Student: The target is a TROVE domain-containing protein from Bacteroidales, with this sequence: MKNFGSTVSFTRERNADIMRVFRQKLAESQSIRMDDICRQVADSPSSRFWVSAERAAVVISAMEAGRALPCLTKMKQEMFNEIFKRYKQLRLIHPEESLLNLVAVIVNQPAPKFYFTPRTVREFVRRIRKGWYDRAQHSKPNLQNPADSPKNPYGPQ

The starting minibinder is: MLSKEELREIAANHAKQLALALLMAESYEEVNERFYEKMENLDRFLRKNFPGDEEKIQQFHNAAFEMKRRFLKGDDELEEFFERFKEIV

Modelled complex:
Amino acid sequence: MKNFGSTVSFTRERNADIMRVFRQKLAESQSIRMDDICRQVADSPSSRFWVSAERAAVVISAMEAGRALPCLTKMKQEMFNEIFKRYKQLRLIHPEESLLNLVAVIVNQPAPKFYFTPRTVREFVRRIRKGWYDRAQHSKPNLQNPADSPKNPYGPQ
Amino acid sequence: MLSKEELREIAANHAKQLALALLMAESYEEVNERFYEKMENLDRFLRKNFPGDEEKIQQFHNAAFEMKRRFLKGDDELEEFFERFKEIV
């Protein structure tokens, strides 16, 4: 498993998970409207909870102590409610284990949703594509004249 | 023989298939592979139904590449090209 403190690995895996589901929903859908597709992605199960174990541990610790939580969006509250539910169940089995270790296990389990808004999903998709387009332009300067068949009779436009 | 309205709907579907090729891709190479596969289908349709009409065929090609250019700049609302393809028919 990747280092949970590694921002690069976490971001790469999250982006791959988002794009996997995005392509799935696009292939299944009659519509190609991005609002519709991104809503379907947002409502889909994700491969894990896309939050660090450290941040989740802070929130779960506050919830367990009955302390006021930071200002959270409705989506984030829903996510931490699910994590907390799983935490309570897992604590019964491992009464002596640290909170961080239990939460680390939980955030790596399949999650019922991404807990992103459809707008946030759309922004991720745009940023992911821009990233690999920008890298390709450094190695392949002419995007409109690929190594194509049939000799690209259409020409650059 | 296909009616003008039937040709317009088929053209819009080609625009949809080109848009899907772009939207489904997850790498720069995949964009090109998928897009040019659908361009071959479009070109075959055009040469069958508008034989010798090079101006019309070029208008379709220009619109398809404008879609690709806009997509690569981040525009993911590609449905306007469905109507643009119909208008060329």

All structures and effects here come from computation, with none measured by experiment.

What does L23Y+Y36Q do?

Tutor: The predicted effect is neutral, so the starting design remains the parent, the best design so far. The binder's Tyr23, like the leucine it replaces, rests against the target's Leu26, Ile32 and Met34 and keeps a backbone hydrogen bond to Arg129. That hydrophobic patch apparently has room for a ring. Gln36 loses the tyrosine's contact with target Asn152, and the binder shifts.

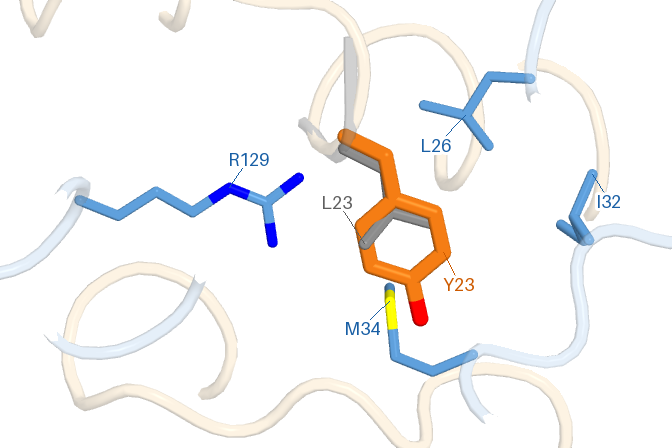
L23Y beside Leu26, Ile32, Met34 and Arg129, with the old side chain in gray, the new one in orange and target residues in blue. Dashes in these pictures mark polar contacts in a single prediction; the description keeps to bonds found in a majority of the models.

Student: What about E40D+H61Y?

Tutor: This is also predicted to be neutral, and the parent stays. In the binder's second helix, Glu40 only grazes target Tyr154, whereas the shorter Asp40 hydrogen-bonds to it. Tyr61, in the third helix, lies against the same ring as the histidine does. The added bond brings no net gain here.

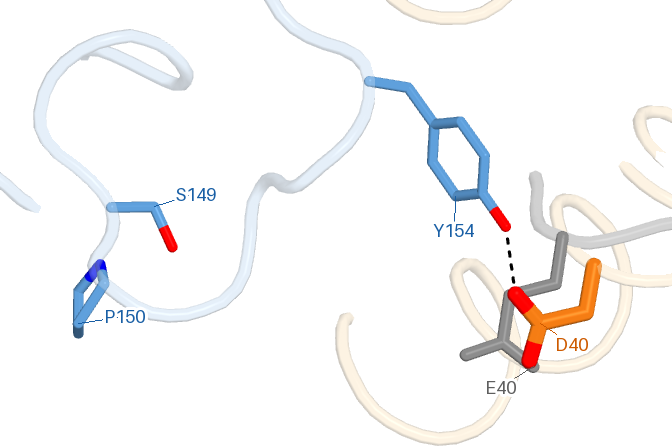
E40D with target Ser149, Pro150 and Tyr154.

Student: And A12E+Y36R+H61R?

Tutor: The prediction is essentially unchanged, so none is kept. Binder position 12 has no stable contact either way. The arginines give up ring packing on target Asn152 and Tyr154 and merely brush Asp148 and Ser149. As the binder shifts, its Leu20, Leu23 and Glu79 leave target Ile32, while its Lys16 reaches Ile32 and Glu26 reaches Trp132, which may compensate.

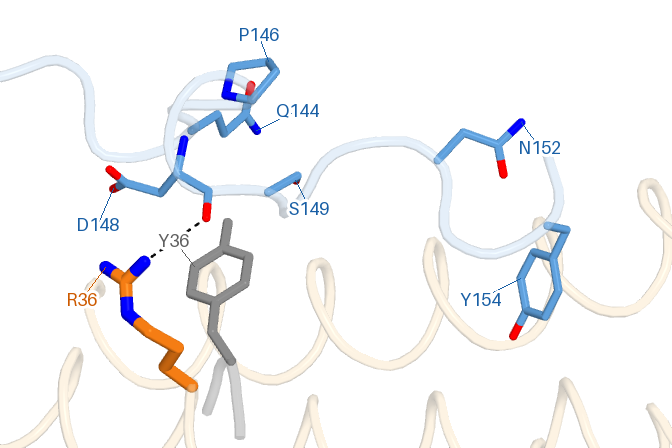
Y36R near target Asp148, Ser149, Asn152 and Tyr154.

Student: How does E29I+F71H+L72T fare?

Tutor: Its predicted effect is strongly negative, and it is discarded. In the parent, Glu29 lies against target Lys140, Phe71 against Arg129 and Tyr133, and Leu72 against Tyr133. The variant cannot be placed reliably, so its contacts are unknown. Making two hydrophobic residues smaller and more polar could weaken the packing around Tyr133, but the lost glutamate may matter too.

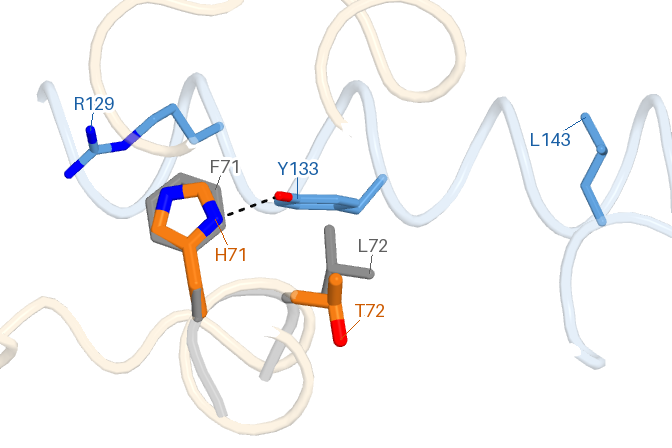
F71H+L72T with target Arg129, Tyr133 and Leu143.

Student: What happens with E29L+F71L+D76K?

Tutor: Again the predicted effect is strongly negative, with no trustworthy binding arrangement, and the parent stands. The binder's Asp76, in a loop, normally touches target Met34 and forms a salt bridge with Arg122, which a lysine would be expected to repel. This variant and the previous one both remove Glu29 and Phe71, making those suspects, though neither is isolated.

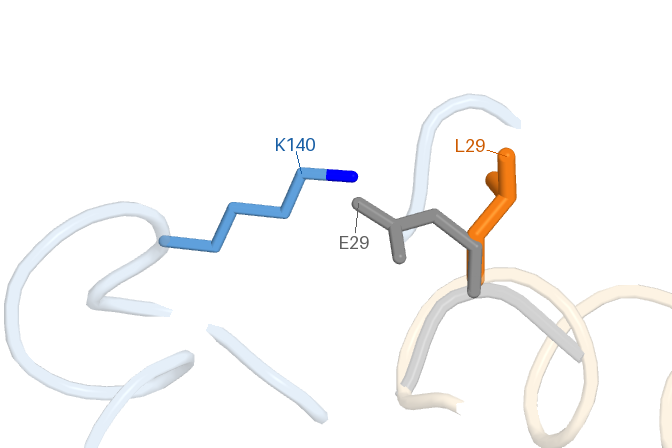
E29L near target Lys140, with the variant laid onto the parent's pose.

Student: What does E40D+E79H+F81Y give?

Tutor: A positive predicted effect, making it the new parent. Asp40 again hydrogen-bonds to target Tyr154. In the fourth helix, His79 replaces a salt bridge to target Arg33 with a hydrogen bond, while position 81 makes no lasting contact. The binder shifts, bringing its Lys16, Met24 and Glu26 against target Ile32, Ala27 and Trp132 respectively, while its Leu23 leaves Ile32 and Leu72 leaves Tyr133. The new seating may help, but no single substitution can take the credit.

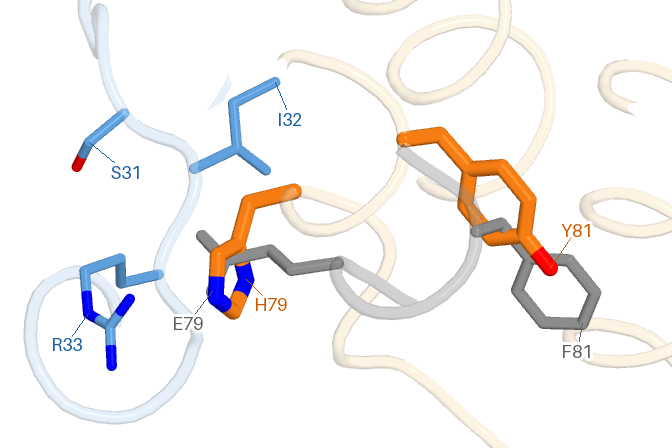
E79H+F81Y with target Ser31, Ile32 and Arg33.

Student: And K48E+F82L?

Tutor: The predicted effect is positive, and both are carried forward. Binder position 48 has no regular partner on the target. Phe82 presses on target Ser31 and Ile32, whereas Leu82 only skims Ile32. The smaller side chain may let its neighbors settle: binder Lys16 hydrogen-bonds to the backbone of Gln30, His79 meets Ile32 and Leu72 regains Tyr133, although contacts with target Met34 and Ala27 are lost. The charge reversal at 48 could also contribute.

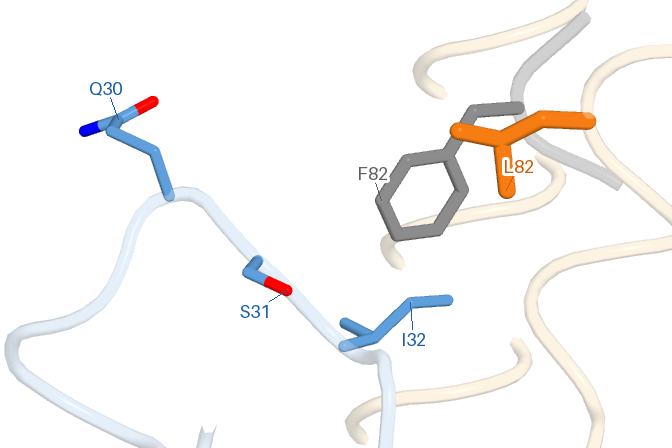
F82L beside target Gln30, Ser31 and Ile32.

Student: Does E33D+K68I change anything?

Tutor: The predicted effect is neutral, so the parent is retained. Neither acid at binder position 33 engages the target, and Ile68 makes only a glancing contact with Ala147 where lysine has no steady one. Elsewhere, the binder loses a backbone hydrogen bond to Arg23 and its packing on Trp132. Its Arg34 also moves away from target Arg23, perhaps easing repulsion.

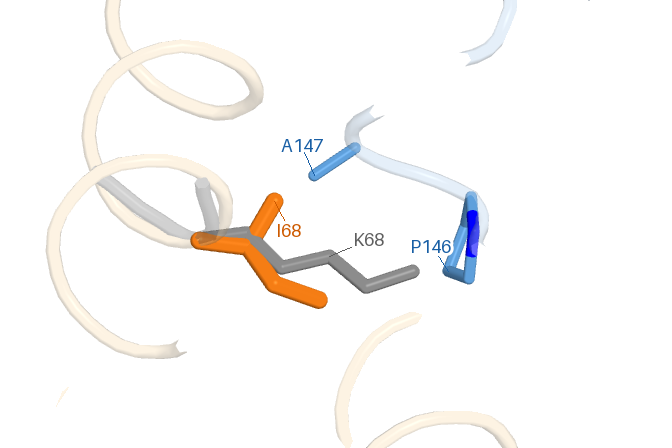
K68I near target Pro146 and Ala147.

Student: What about K16I+L78A?

Tutor: Here the predicted effect is strongly negative, and the variant is dropped. In the binder's first helix, Lys16 hydrogen-bonds to the backbone of target Gln30 and leans on Ile32. Isoleucine cannot donate that bond and hardly reaches Ile32. Ala78 actually contacts Ile32 more than leucine does, but binder Glu26 loses Trp132 and Phe71 loses Arg129. The missing hydrogen bond is a plausible cause, though shrinking Leu78 might also disturb the binder's own packing.

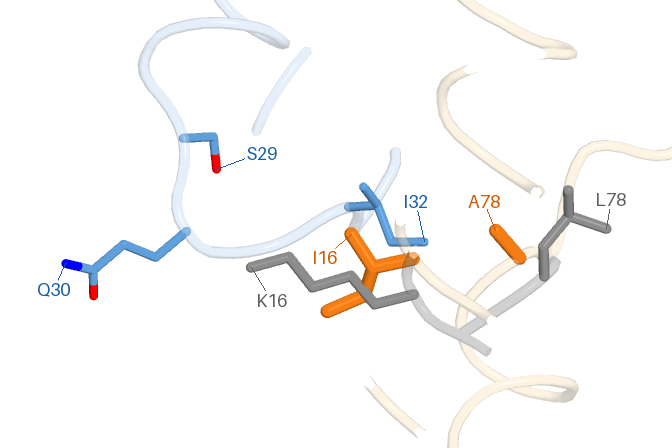
K16I+L78A with target Ser29, Gln30 and Ile32.

Student: How about E33R+A63L?

Tutor: Neutral in the prediction, and neither is adopted. These binder positions make no sustained contact with the target before or after, which probably explains why a reversed charge and added bulk are tolerated.

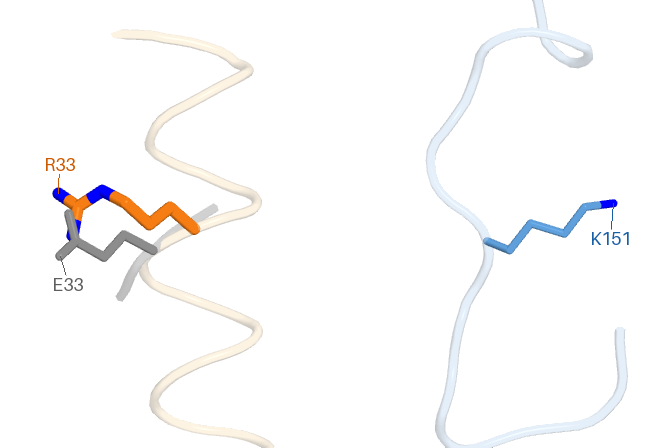
E33R with target Lys151.

Student: What comes of Y28S+D76E+E77D?

Tutor: The predicted effect is negative, so the parent stays. The binder's Tyr28 covers target Ala136 and Gln144, while the small serine scarcely touches Tyr133 and Ala136. In the binder's loop, Glu76 keeps Met34 but moves its salt bridge from Arg122 to Arg129, and Asp77 still pairs with Arg122. Since both acids retain partners, losing the ring seems the likelier cause, though the rearranged loop may share the blame.

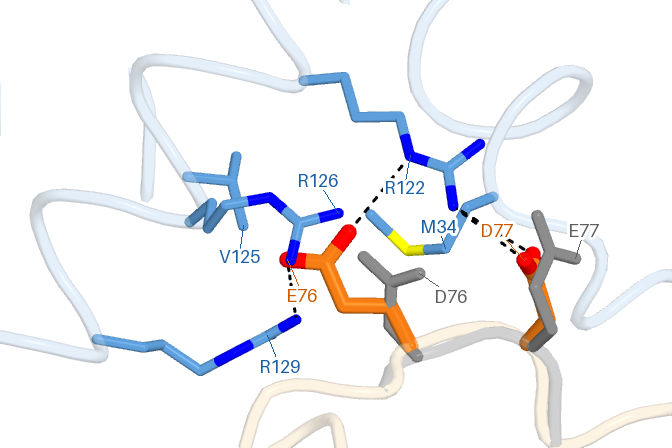
D76E+E77D with target Met34, Arg122, Arg126 and Arg129.

Student: And I10K+H61Y+H79E?

Tutor: Their predicted effect is neutral, leaving the parent in place. Binder position 10 has no consistent contact, and Tyr61 preserves the packing on target Tyr154. Glu79 restores the salt bridge to Arg33, yet the variant gains nothing overall. Target Ile32 meanwhile picks up binder Leu23 and loses Lys16.

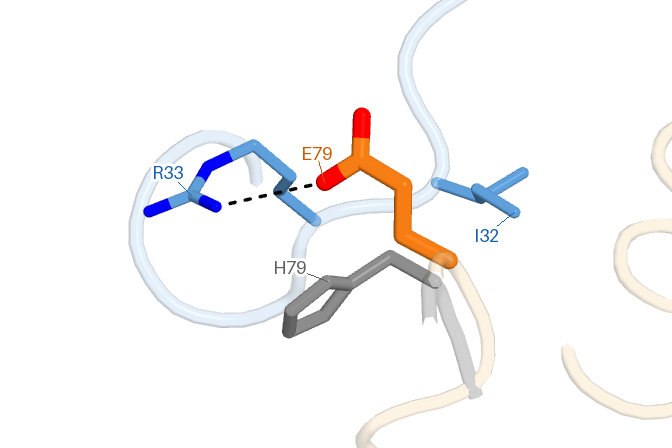
H79E beside target Ile32 and Arg33.

Student: What does E48K+Q58R+Q59E do?

Tutor: It comes out neutral in the prediction and is set aside. Binder positions 48 and 59 form no stable contacts, and either residue at 58 only brushes target Pro156. Binder Phe65 loses its contact with Tyr154. Restoring Lys48 at no evident cost suggests that F82L drives the earlier gain, although the accompanying substitutions leave that uncertain.

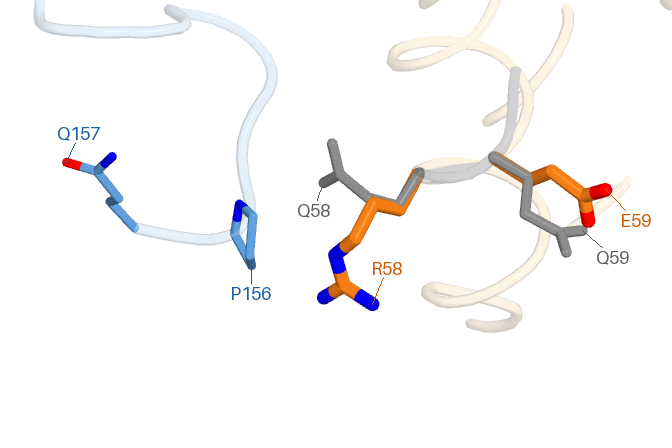
Q58R+Q59E near target Pro156 and Gln157.

Student: How does K16H+H79E turn out?

Tutor: The predicted effect is positive, and this becomes the parent. Like lysine, the binder's His16 hydrogen-bonds to the backbone of target Gln30 and sits against Ile32. Glu79 recovers the salt bridge with Arg33. The first helix also packs more extensively, with Ala19 and Leu23 meeting target Ile32 and Leu20 meeting Gln30. H79E brings no gain in its earlier combination, so His16 may be responsible, alone or together with it.

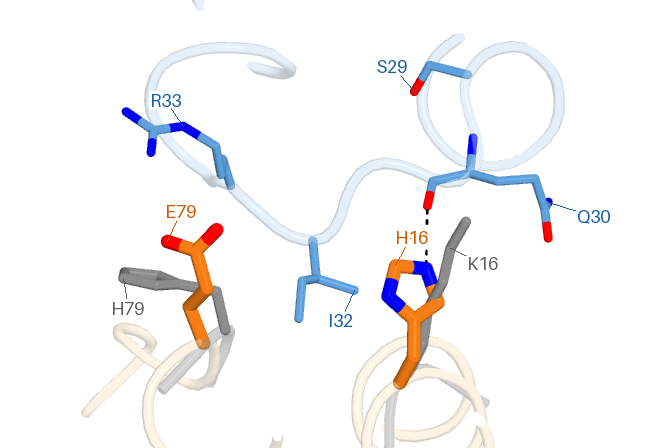
K16H+H79E with target Gln30, Ile32 and Arg33.

Student: What about L20V+D43A?

Tutor: A neutral predicted effect, so neither is taken up. The binder's Leu20 fits against target Leu26, Gln30 and Ile32, while the shorter valine only just reaches Leu26 and Ile32. Ala43 still contacts Tyr154, suggesting that the aspartate's charge is dispensable. Binder Tyr28 gains a contact with Tyr133, possibly offsetting the looser fit.

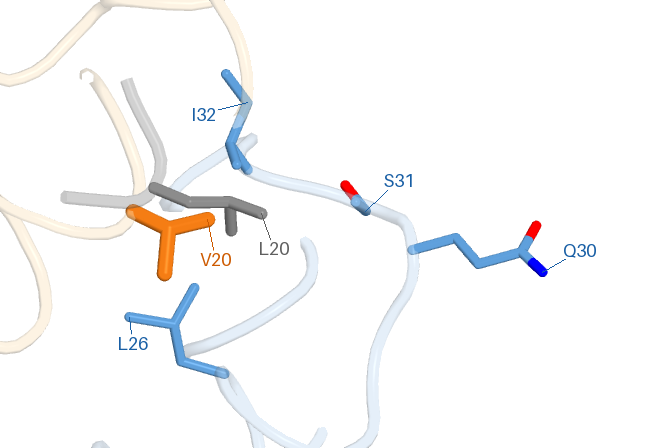
L20V with target Leu26, Gln30, Ser31 and Ile32.

Student: And L20V+H61F?

Tutor: This too is neutral by prediction, and the parent holds. The binder's Val20 again makes only light contact, so the extra reach of leucine appears optional. Phe61 lies against target Tyr154 as histidine and tyrosine do, suggesting that this contact needs no polar group.

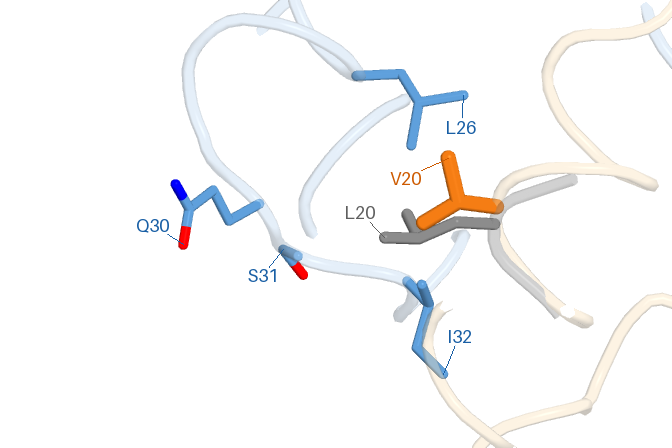
L20V beside target Leu26, Gln30 and Ile32.

Student: What happens with H16M+L20V+E26Y?

Tutor: The predicted effect is negative, and the variant is not kept. The binder's Met16 loses the hydrogen bond to Gln30 and has little contact with it or Ile32. Tyr26 lies against target Met19 and Arg23, but gives up the glutamate's salt bridge to Arg23 and contact with Trp132. Binder Leu23 also loses Met34. Val20 sits loosely as before, but it is tolerated in two other variants, so the lost polar interactions are the likelier explanation.

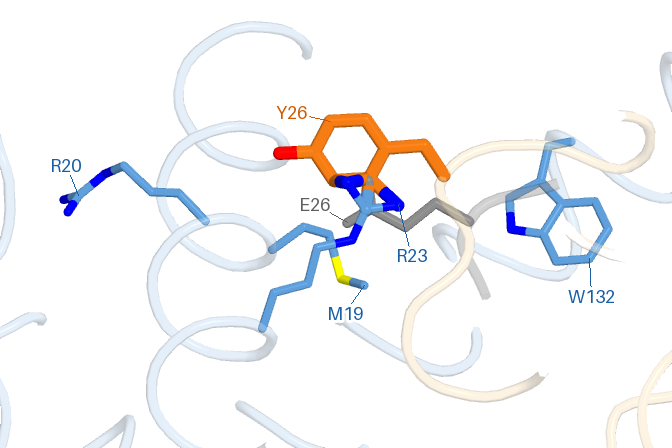
E26Y with target Met19, Arg20, Arg23 and Trp132.

Student: Which design is best overall?

Tutor: The parent produced by K16H+H79E. It carries K16H+E40D+K48E+F81Y+F82L relative to the start, with Glu79 restored. Its predicted improvement is large, and its interface is modelled with confidence.

Its sequence is: MLSKEELREIAANHAHQLALALLMAESYEEVNERFYEKMDNLDRFLRENFPGDEEKIQQFHNAAFEMKRRFLKGDDELEEYLERFKEIV

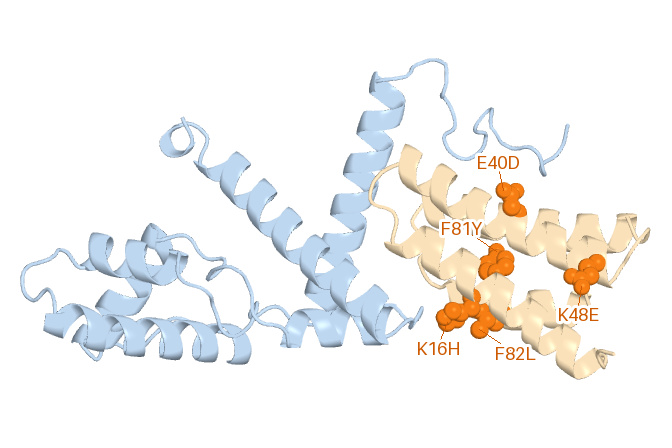
The final complex, with the target in pale blue, the binder in pale orange and side chains that differ from the start as orange spheres.

Student: So what does this target want from a binder?

Tutor: The predictions favor covering the target's hydrophobic Leu26, Ile32 and Met34 with nonpolar binder residues at 19, 20, 23 and 24. Beside them, position 16 does best with a hydrogen-bond donor for the Gln30 backbone, such as histidine, and the best design has leucine rather than phenylalanine at 82.

They also favor acids facing the target's positive charges: binder Glu26 and Glu30 at Arg23, Glu29 at Lys140, Asp76 at Arg122 and Arg126, and Glu77 at Arg122. Glu79 pairs with Arg33, though histidine also serves there.

Bulky binder residues at Tyr28, Phe71 and Leu72 cover the target helix around Arg129, Tyr133 and Ala136. The loop around target Tyr154, met by binder Tyr36, Asp40, His61 and Phe65, appears more forgiving.

The predictions argue against nonpolar residues at 16, removing the acids at 26, 29 or 76, and shrinking 28, 71, 72 or 78. Each warning comes from substitutions made in combination, so the individual costs remain uncertain.